Engineer: The target is the putative lipoprotein LprB from Mycobacterium bovis: CSDSGDNKPGATIPSTPANAEGRHGPFFPQCGGVSDQTVTELTRVTGLVNTAKNSVGCQWLAGGGILGPHFSFSWYRGSPIGRERKTEELSRASVEDINIDGHSGFIAIGNEPSLGDSLCEVGIQFSDDFIEWSVSFSQKPFPPPCDIAKELTRQSIANSK

The starting design is a 63-residue minibinder: NVIRTILRYRLESLQKMVARMEKYLEDYREYYGDDDEDDDDKDLKKDLKNLRRQMKEIRELLA

Structure prediction before any mutation:
Amino acid sequence: CSDSGDNKPGATIPSTPANAEGRHGPFFPQCGGVSDQTVTELTRVTGLVNTAKNSVGCQWLAGGGILGPHFSFSWYRGSPIGRERKTEELSRASVEDINIDGHSGFIAIGNEPSLGDSLCEVGIQFSDDFIEWSVSFSQKPFPPPCDIAKELTRQSIANSK
Amino acid sequence: NVIRTILRYRLESLQKMVARMEKYLEDYREYYGDDDEDDDDKDLKKDLKNLRRQMKEIRELLA
């Protein structure tokens, strides 16, 4: 077979060829190209600690605590956004269509009676891939989570190549 | 209860990321056949251990 198969066994882009049946979107740098400082500035939460920072995503917690604010970036390669959207529809207060910089996806809101709309997640499709930013607060006051999730998404799209 | 809602959100997020990390490691091993050095691979294995520990803690709190 003349499929060269050796599509860069290097470490610069850890794409997985096992998910290569579909068409892939752009490359997203680690954490969607968004710095820890930007997450702090947008969320107004200091003392964030990365609990994950790797090729499939990044997570931040306040002071490392599981009950504090939580933010994450996820990069799903070769995975249908529709499956994620359906999962969100089963558990979130609302899920709506959204378009960011020409790219289609969903925006989902999580509600908690004593906090209000404290969680917002934005998923955006790129061919057979998608990214998702999740912004979740655990106590008042907090900035509007959907404004933050949309801005983080805009920056990741701008950082993609 | 607000605490249980927060813990469920956390568990859900962790489950999803762990699943992606496990899939990534499995696919990498099938393609390359080794665990050759890769900075993302080492970070991913470290993160996986950390996230699994957090999931155990959350499950105990929700029990």
């Amino acid at each position: 077979c003349s499929d060269s198969g050796d599509n860069k066994p290097g470490a610069t882009i850890p794409s997985t060829p096992a998910n290569a049946e579909g068409r892939h979107g752009p490359f997203f740098p680690q954490c969607g190209g968004v710095s820890d400082q930007t997450v702090t500035e947008l969320t107004r939460v200091t003392g964030l600690v990365n609990t994950a920072k790797n090729s499939v995503g990044c997570q931040w917690l306040a002071g490392g605590g599981i009950l504090g604010p939580h933010f994450s970036f996820s990069w799903y390669r070769g995975s249908p956004i529709g499956r994620e959207r359906k999962t969100e529809e089963l558990s979130r207060a609302s899920v709506e269509d959204i378009n960011i910089d020409g790219h289609s996806g969903f925006i989902a809101i999580g509600n908690e009676p004593s906090l209000g709309d404290s969680l917002c997640e934005v998923g955006i499709q790129f061919s057979d891939d998608f990214i998702e930013w999740s912004v979740s607060f655990s106590q008042k006051p907090f900035p509007p989570p959907c404004d933050i999730a949309k801005e983080l998404t805009r920056q990741s799209i701008a950082n993609s190549k | 209860n607000v605490i249980r809602t927060i813990l469920r959100y956390r568990l859900e997020s962790l489950q999803k990321m762990v699943a992606r990390m496990e899939k990534y490691l499995e696919d990498y091993r099938e393609y390359y056949g080794d665990d050759d050095e890769d900075d993302d691979d080492k970070d991913l294995k470290k993160d996986l251990k950390n996230l699994r520990r957090q999931m155990k803690e959350i499950r105990e709190l929700l029990a």

Where does it sit?

Analyst: Its two helices lie across the target's strands. Helix 1 runs from target E112 and L115, past H70 and Q59, to V56 and Y76. Helix 2 covers target T51 to N54 and loop residue I66. Every structure and binding verdict here is a prediction from a modelled interface, not a measurement.

Engineer: The first step is Y32A, at a helix 1 tyrosine with no steady target contact. What consequence does it have for binding?

Analyst: Essentially none is predicted. Alanine makes no steady contact either, so the ring seems dispensable. The start remains the running best.

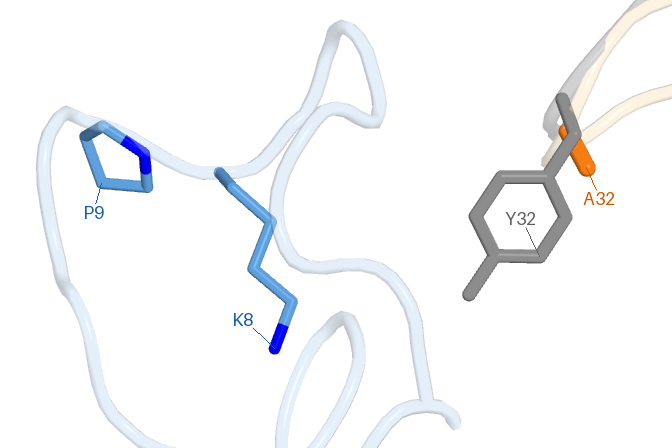
Y32A near target K8 and P9, with the old side chain gray, the new one orange and target residues blue. Only one of the repeated predictions is pictured each time, with dashes for its possible hydrogen bonds; a bond that most other predictions lack is treated as absent in the text.

Engineer: Next is E12D+R20Q+K23W+Y32Q. Binder E12 forms a salt bridge with target R92, R20 hydrogen-bonds to target S74 and Y76, and the others lack steady contacts. What's the verdict?

Analyst: Neutral, as modelled, and not kept. D12 retains the bridge, Q20 bonds to target W75's backbone, W23 meets target R77 and Q32 grazes target H24. The pose shifts, and gains may offset losses.

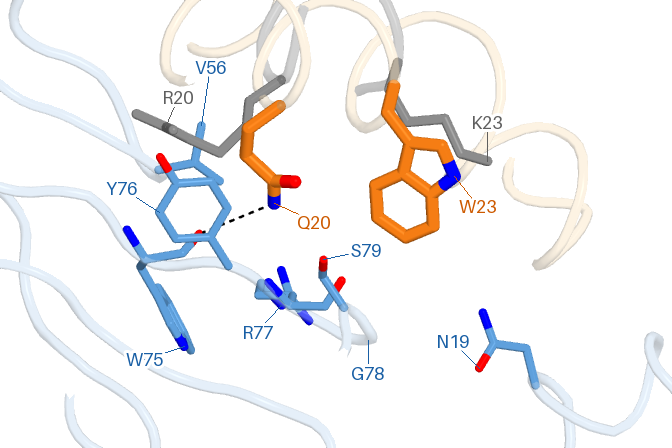
R20Q and K23W near target W75, Y76 and R77.

Engineer: D47, in helix 2, rests on target A52 and hydrogen-bonds to target N54 and the K53 backbone. Should D47S be avoided?

Analyst: In this design, yes: predicted binding drops. Serine keeps those contacts, so they don't explain it. The pose shifts and helix 1 loses contacts with target L67, R92 and L115, which may be the cost.

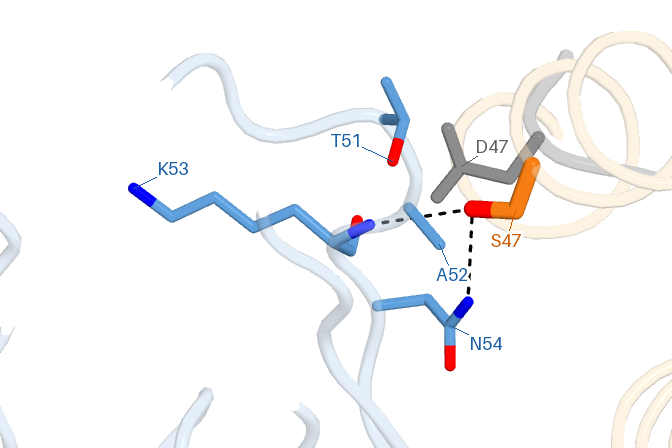
D47S beside target A52, K53 and N54.

Engineer: What does V2A+E12G+Y24F+L44T do to binding? In order, the old residues contact target E112 and L115, R92, V56, and N54.

Analyst: Predicted binding is about unchanged, so the start stays. A2 loses target L115 and G12 loses the salt bridge, while F24 adds target P9 and A11, and T44 still meets target N54. These changes may cancel.

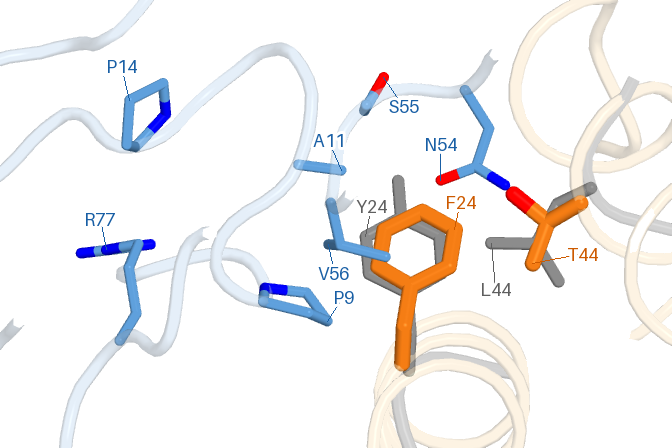
Y24F and L44T with target P9, A11, N54 and V56.

Engineer: What's the verdict on V2F alone, where valine lies against target E112 and L115?

Analyst: Unfavourable, with weaker predicted binding. Phenylalanine keeps both partners and reaches target S138, so the contacts offer no clear explanation. The large ring may fit awkwardly at this helix tip.

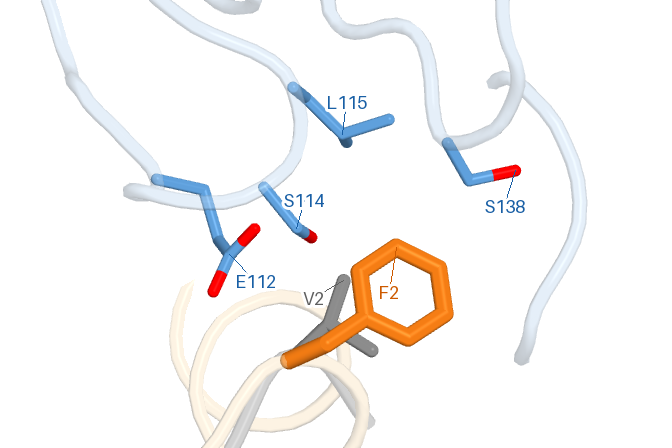
V2F among target E112, L115 and S138.

Engineer: Binder L51, in helix 2, sits against target T51 and A52. Should L51F be avoided?

Analyst: Not necessarily; it's modelled as neutral, though not kept. The ring trades target T51 for Q59, while binder L7 and I58 lose target I66, perhaps an even exchange.

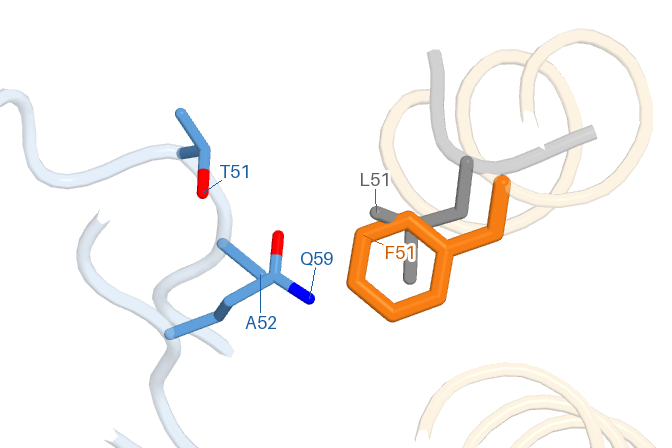
L51F beside target T51, A52 and Q59.

Engineer: R10, in helix 1, lies on target H70 and hydrogen-bonds to target S136 and the I66 and G68 backbones. What consequence does R10L have?

Analyst: Predicted binding becomes stronger, making this the running best. Leucine gives up those hydrogen bonds and nestles among target L61, I66 and H70. This largely nonpolar patch probably suits a hydrocarbon side chain better than a charge that must shed water to enter.

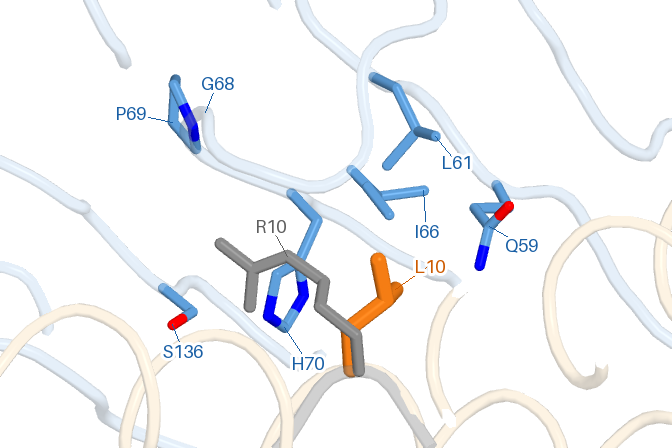
R10L with target L61, I66, G68, H70 and S136.

Engineer: With R10L carried forward, what's the verdict on E57M? The helix 2 glutamate leans on target I66.

Analyst: Neutral in the prediction, and not adopted. Methionine meets the same isoleucine, so removing the charge apparently adds little here.

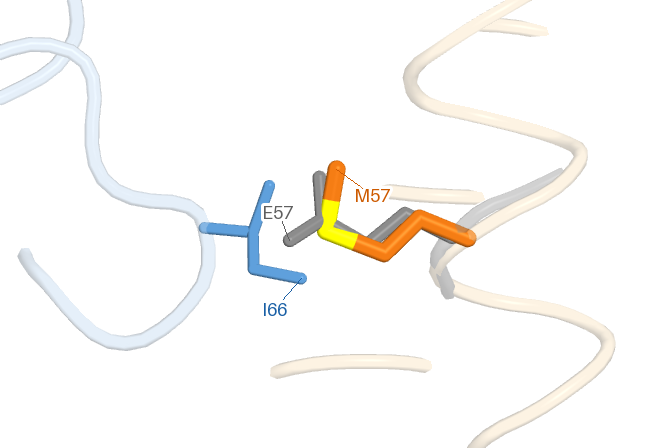
E57M beside target I66.

Engineer: Should L7N+K16Y+K23T+Y31W be avoided? Binder L7 covers target I66 and L67, K16 forms salt bridges with target E84 and E88, K23 has no steady partner, and Y31 skims target I13 and S15.

Analyst: Yes, predicted binding drops sharply. N7 hardly reaches its loop, Y16 exchanges the bridges for a hydrogen bond to target T87, T23 stays free and W31 meets target P14. Lost nonpolar cover and charge pairing are plausible causes, but neither is isolated.

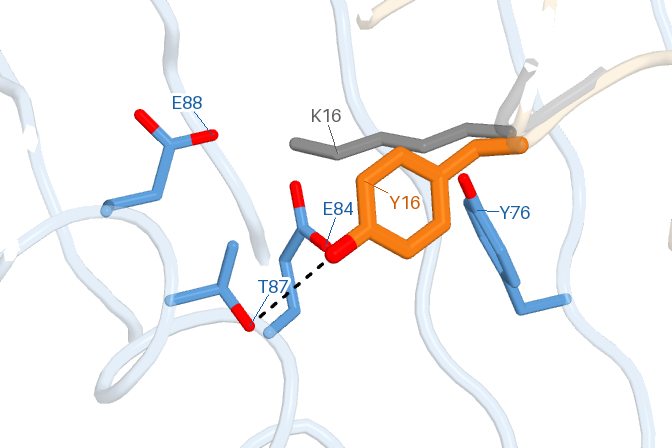
K16Y near target E84, T87 and E88.

Engineer: In the running best, V2 touches target E112 and L115, its backbone bonding to the former. How does V2H affect binding?

Analyst: The prediction hardly moves, and valine stays. Histidine touches the same pair. Being smaller and more polar than phenylalanine may make it easier to accommodate.

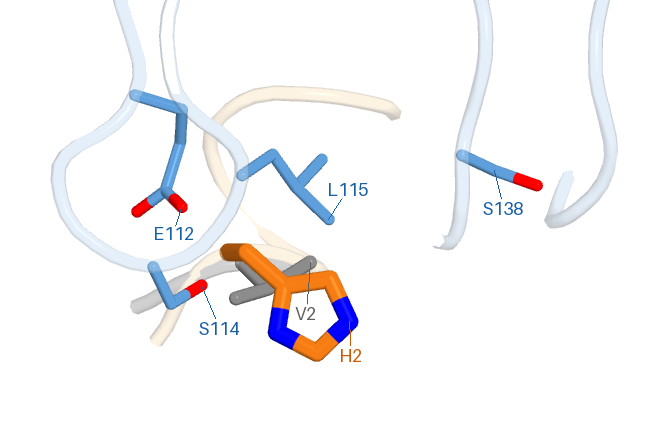
V2H near target E112 and L115.

Engineer: Binder Y9 spans target R92, G110 and L119 and bonds to target N111's backbone. What's the verdict on Y9I?

Analyst: Mildly unfavourable, with slightly weaker predicted binding. Isoleucine retains only target L119, suggesting that a broad ring covers this surface better.

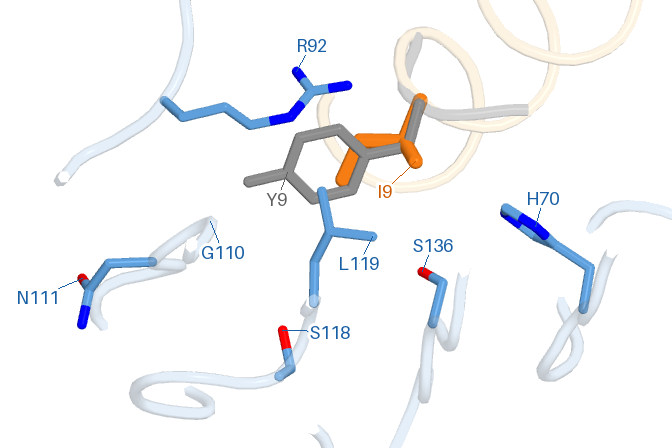
Y9I with target R92, G110, N111 and L119.

Engineer: Should T5V+Y9W+Y28R+E30A be avoided? Besides that same tyrosine, it replaces T5, on target E112, Y28, which grazes target P17, and E30, which has no steady partner.

Analyst: Not necessarily; it's predicted to be neutral, and the running best stands. V5 keeps target E112, W9 covers target G110, N111 and L119, R28 bonds to the target's P9 and G10 backbones, and A30 stays free. That fits an aromatic preference at position 9 without proving it.

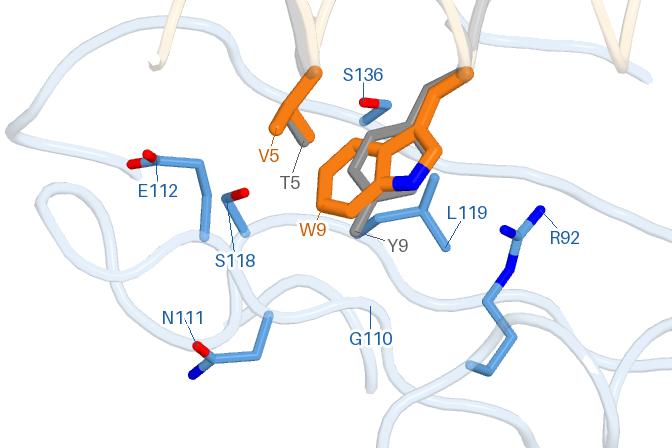
Y9W and T5V near target G110, N111, E112 and L119.

Engineer: What follows from I3E+L10H+E30Q+D47F? Binder I3 brushes target L67, L10 occupies the nonpolar patch, E30 is free, and D47 bonds to target K53 and N54.

Analyst: Modelled binding becomes weaker. E3 meets target L67, H10 keeps leucine's partners and bonds to target I66's backbone, and Q30 stays free. F47 lies along target T51 to K53 without the hydrogen bonds. Their loss, or renewed polarity at position 10, could be responsible.

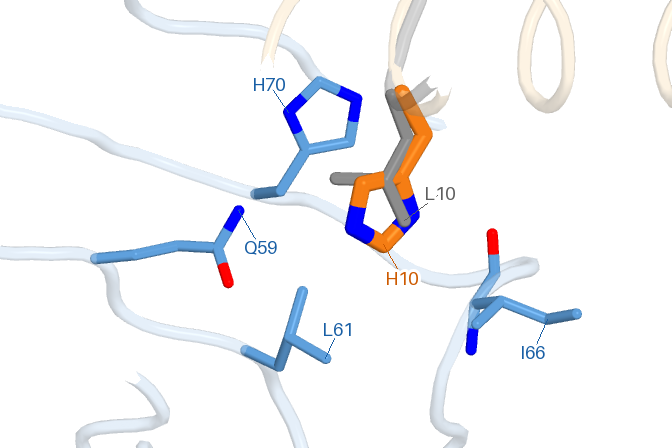
L10H among target L61, I66 and H70.

Engineer: What's the verdict on D47S with L10 present? The aspartate still contacts target A52, K53 and N54.

Analyst: Favourable: predicted binding improves slightly, and S47 joins the running best. Serine again preserves the local contacts, while binder M21 gains target N54 and G57. Since the same substitution hurts the starting design, its effect seems to depend on the rest of the interface.

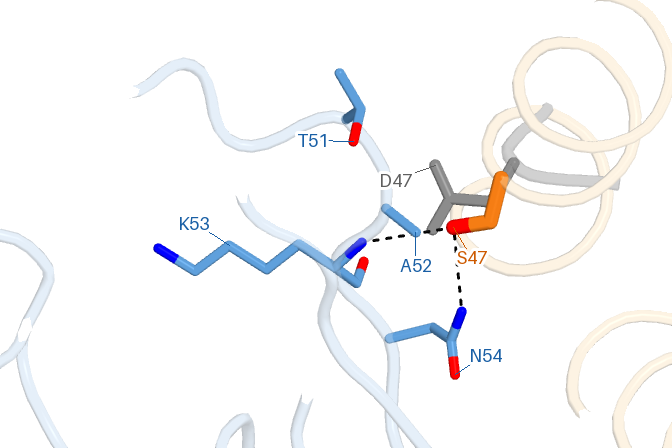
D47S alongside target T51 through N54.

Engineer: Binder Y28, late in helix 1, now only skims target P14. Should Y28F be avoided?

Analyst: Not necessarily; expected binding is about the same, and tyrosine stays. Phenylalanine has no steady contact, so the hydroxyl probably contributes little.

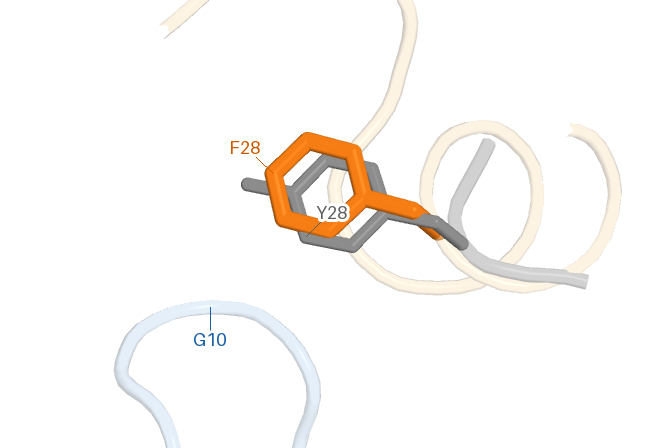
Y28F near target G10.

Engineer: D39, early in helix 2, has no lasting target contact. What consequence does D39P have?

Analyst: None of note is predicted, and it isn't kept. Proline also stays clear of the target, and may be tolerated because it sits near a helix start.

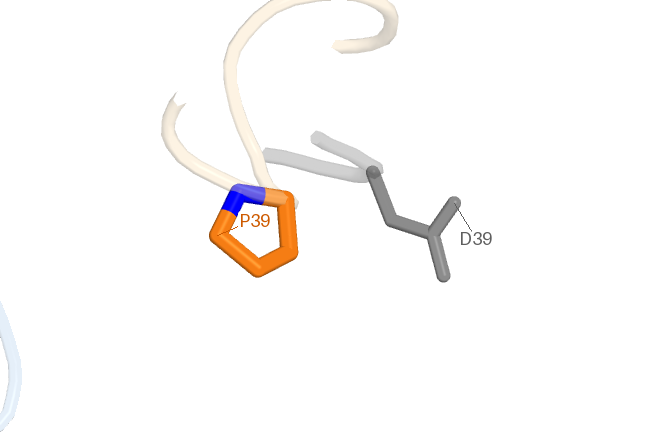
D39P in the binder, with no target residue close enough to draw.

Engineer: What's the verdict on V2A+I6N+L14N+D41V? Binder V2 touches target E112 and L115, I6 rests on target S138, L14 grazes target Q59, and D41 has no steady partner.

Analyst: Favourable: predicted binding improves, and all four enter the running best. N6 hydrogen-bonds to target H70, S136 and the G68 backbone, and N14 to target Q59. A2 keeps valine's partners and V41 stays free, though Y9 loses target G110 and N111. The amides plausibly help by satisfying polar groups, some of which bond to R10 in the start, but no single substitution can take the credit.

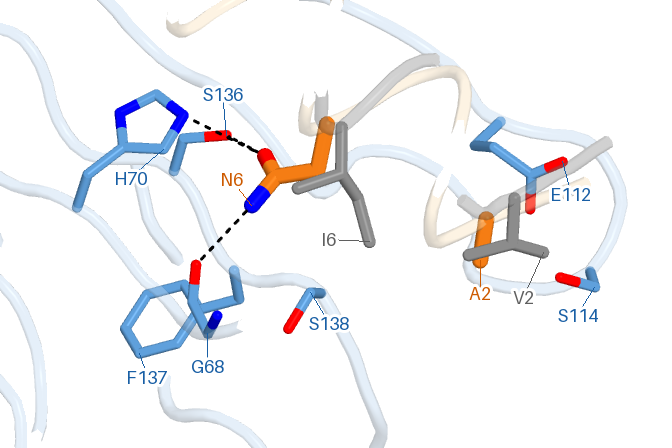
I6N and V2A with target G68, H70, E112, S136 and S138.

Engineer: Binder E57 now only brushes target I66. Should E57G be avoided?

Analyst: Not necessarily; it's computed as neutral, and glutamate stays. Glycine is just as marginal a contact. Together with E57M, this suggests that the side chain matters little.

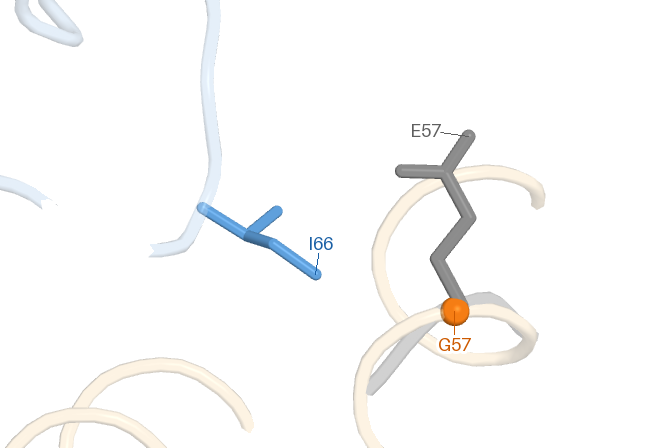
E57G near target I66.

Engineer: Which design ranks highest overall?

Analyst: The one carrying V2A+I6N+R10L+L14N+D41V+D47S, with a confidently modelled interface and far stronger predicted binding than the start: NAIRTNLRYLLESNQKMVARMEKYLEDYREYYGDDDEDDDVKDLKKSLKNLRRQMKEIRELLA

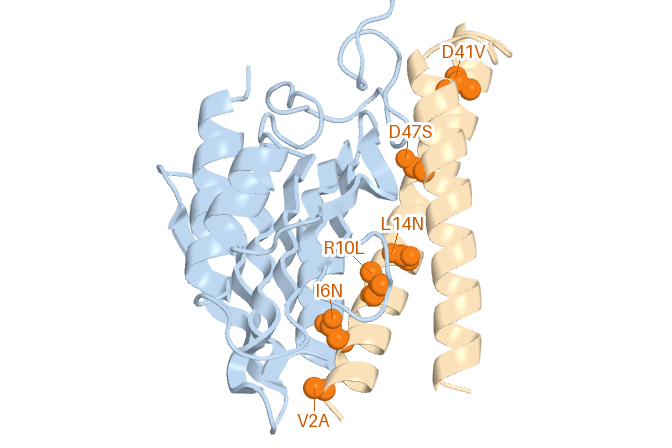
The final complex, with the target pale blue, the binder pale orange and side chains that differ from the start as orange spheres.

Engineer: So what does this target want from a binder?

Analyst: The predictions favour a nonpolar centre bordered by hydrogen bonds. The clearest evidence is for leucine at binder position 10, against target L61, I66 and H70, with binder L7, I58 and L61 also covering target I66. Nearby, asparagines at 6 and 14 suit target H70, S136 and Q59, although their support comes from a combined step.

Further out, the favoured design has an aromatic ring at 9 over target L119, lysine at 16 facing target E84 and E88, and arginine at 20 bonding to target S74 and Y76. A small polar residue at 47 engages target K53 and N54, with serine slightly ahead only in the L10 background.

The predictions argue against arginine at 10, phenylalanine at 2 and, mildly, isoleucine at 9. Combined steps also caution against losing L7 and K16 together, or pairing histidine at 10 with phenylalanine at 47. Binder positions 28, 32, 39 and 57 appear tolerant, with little to gain from the substitutions tried.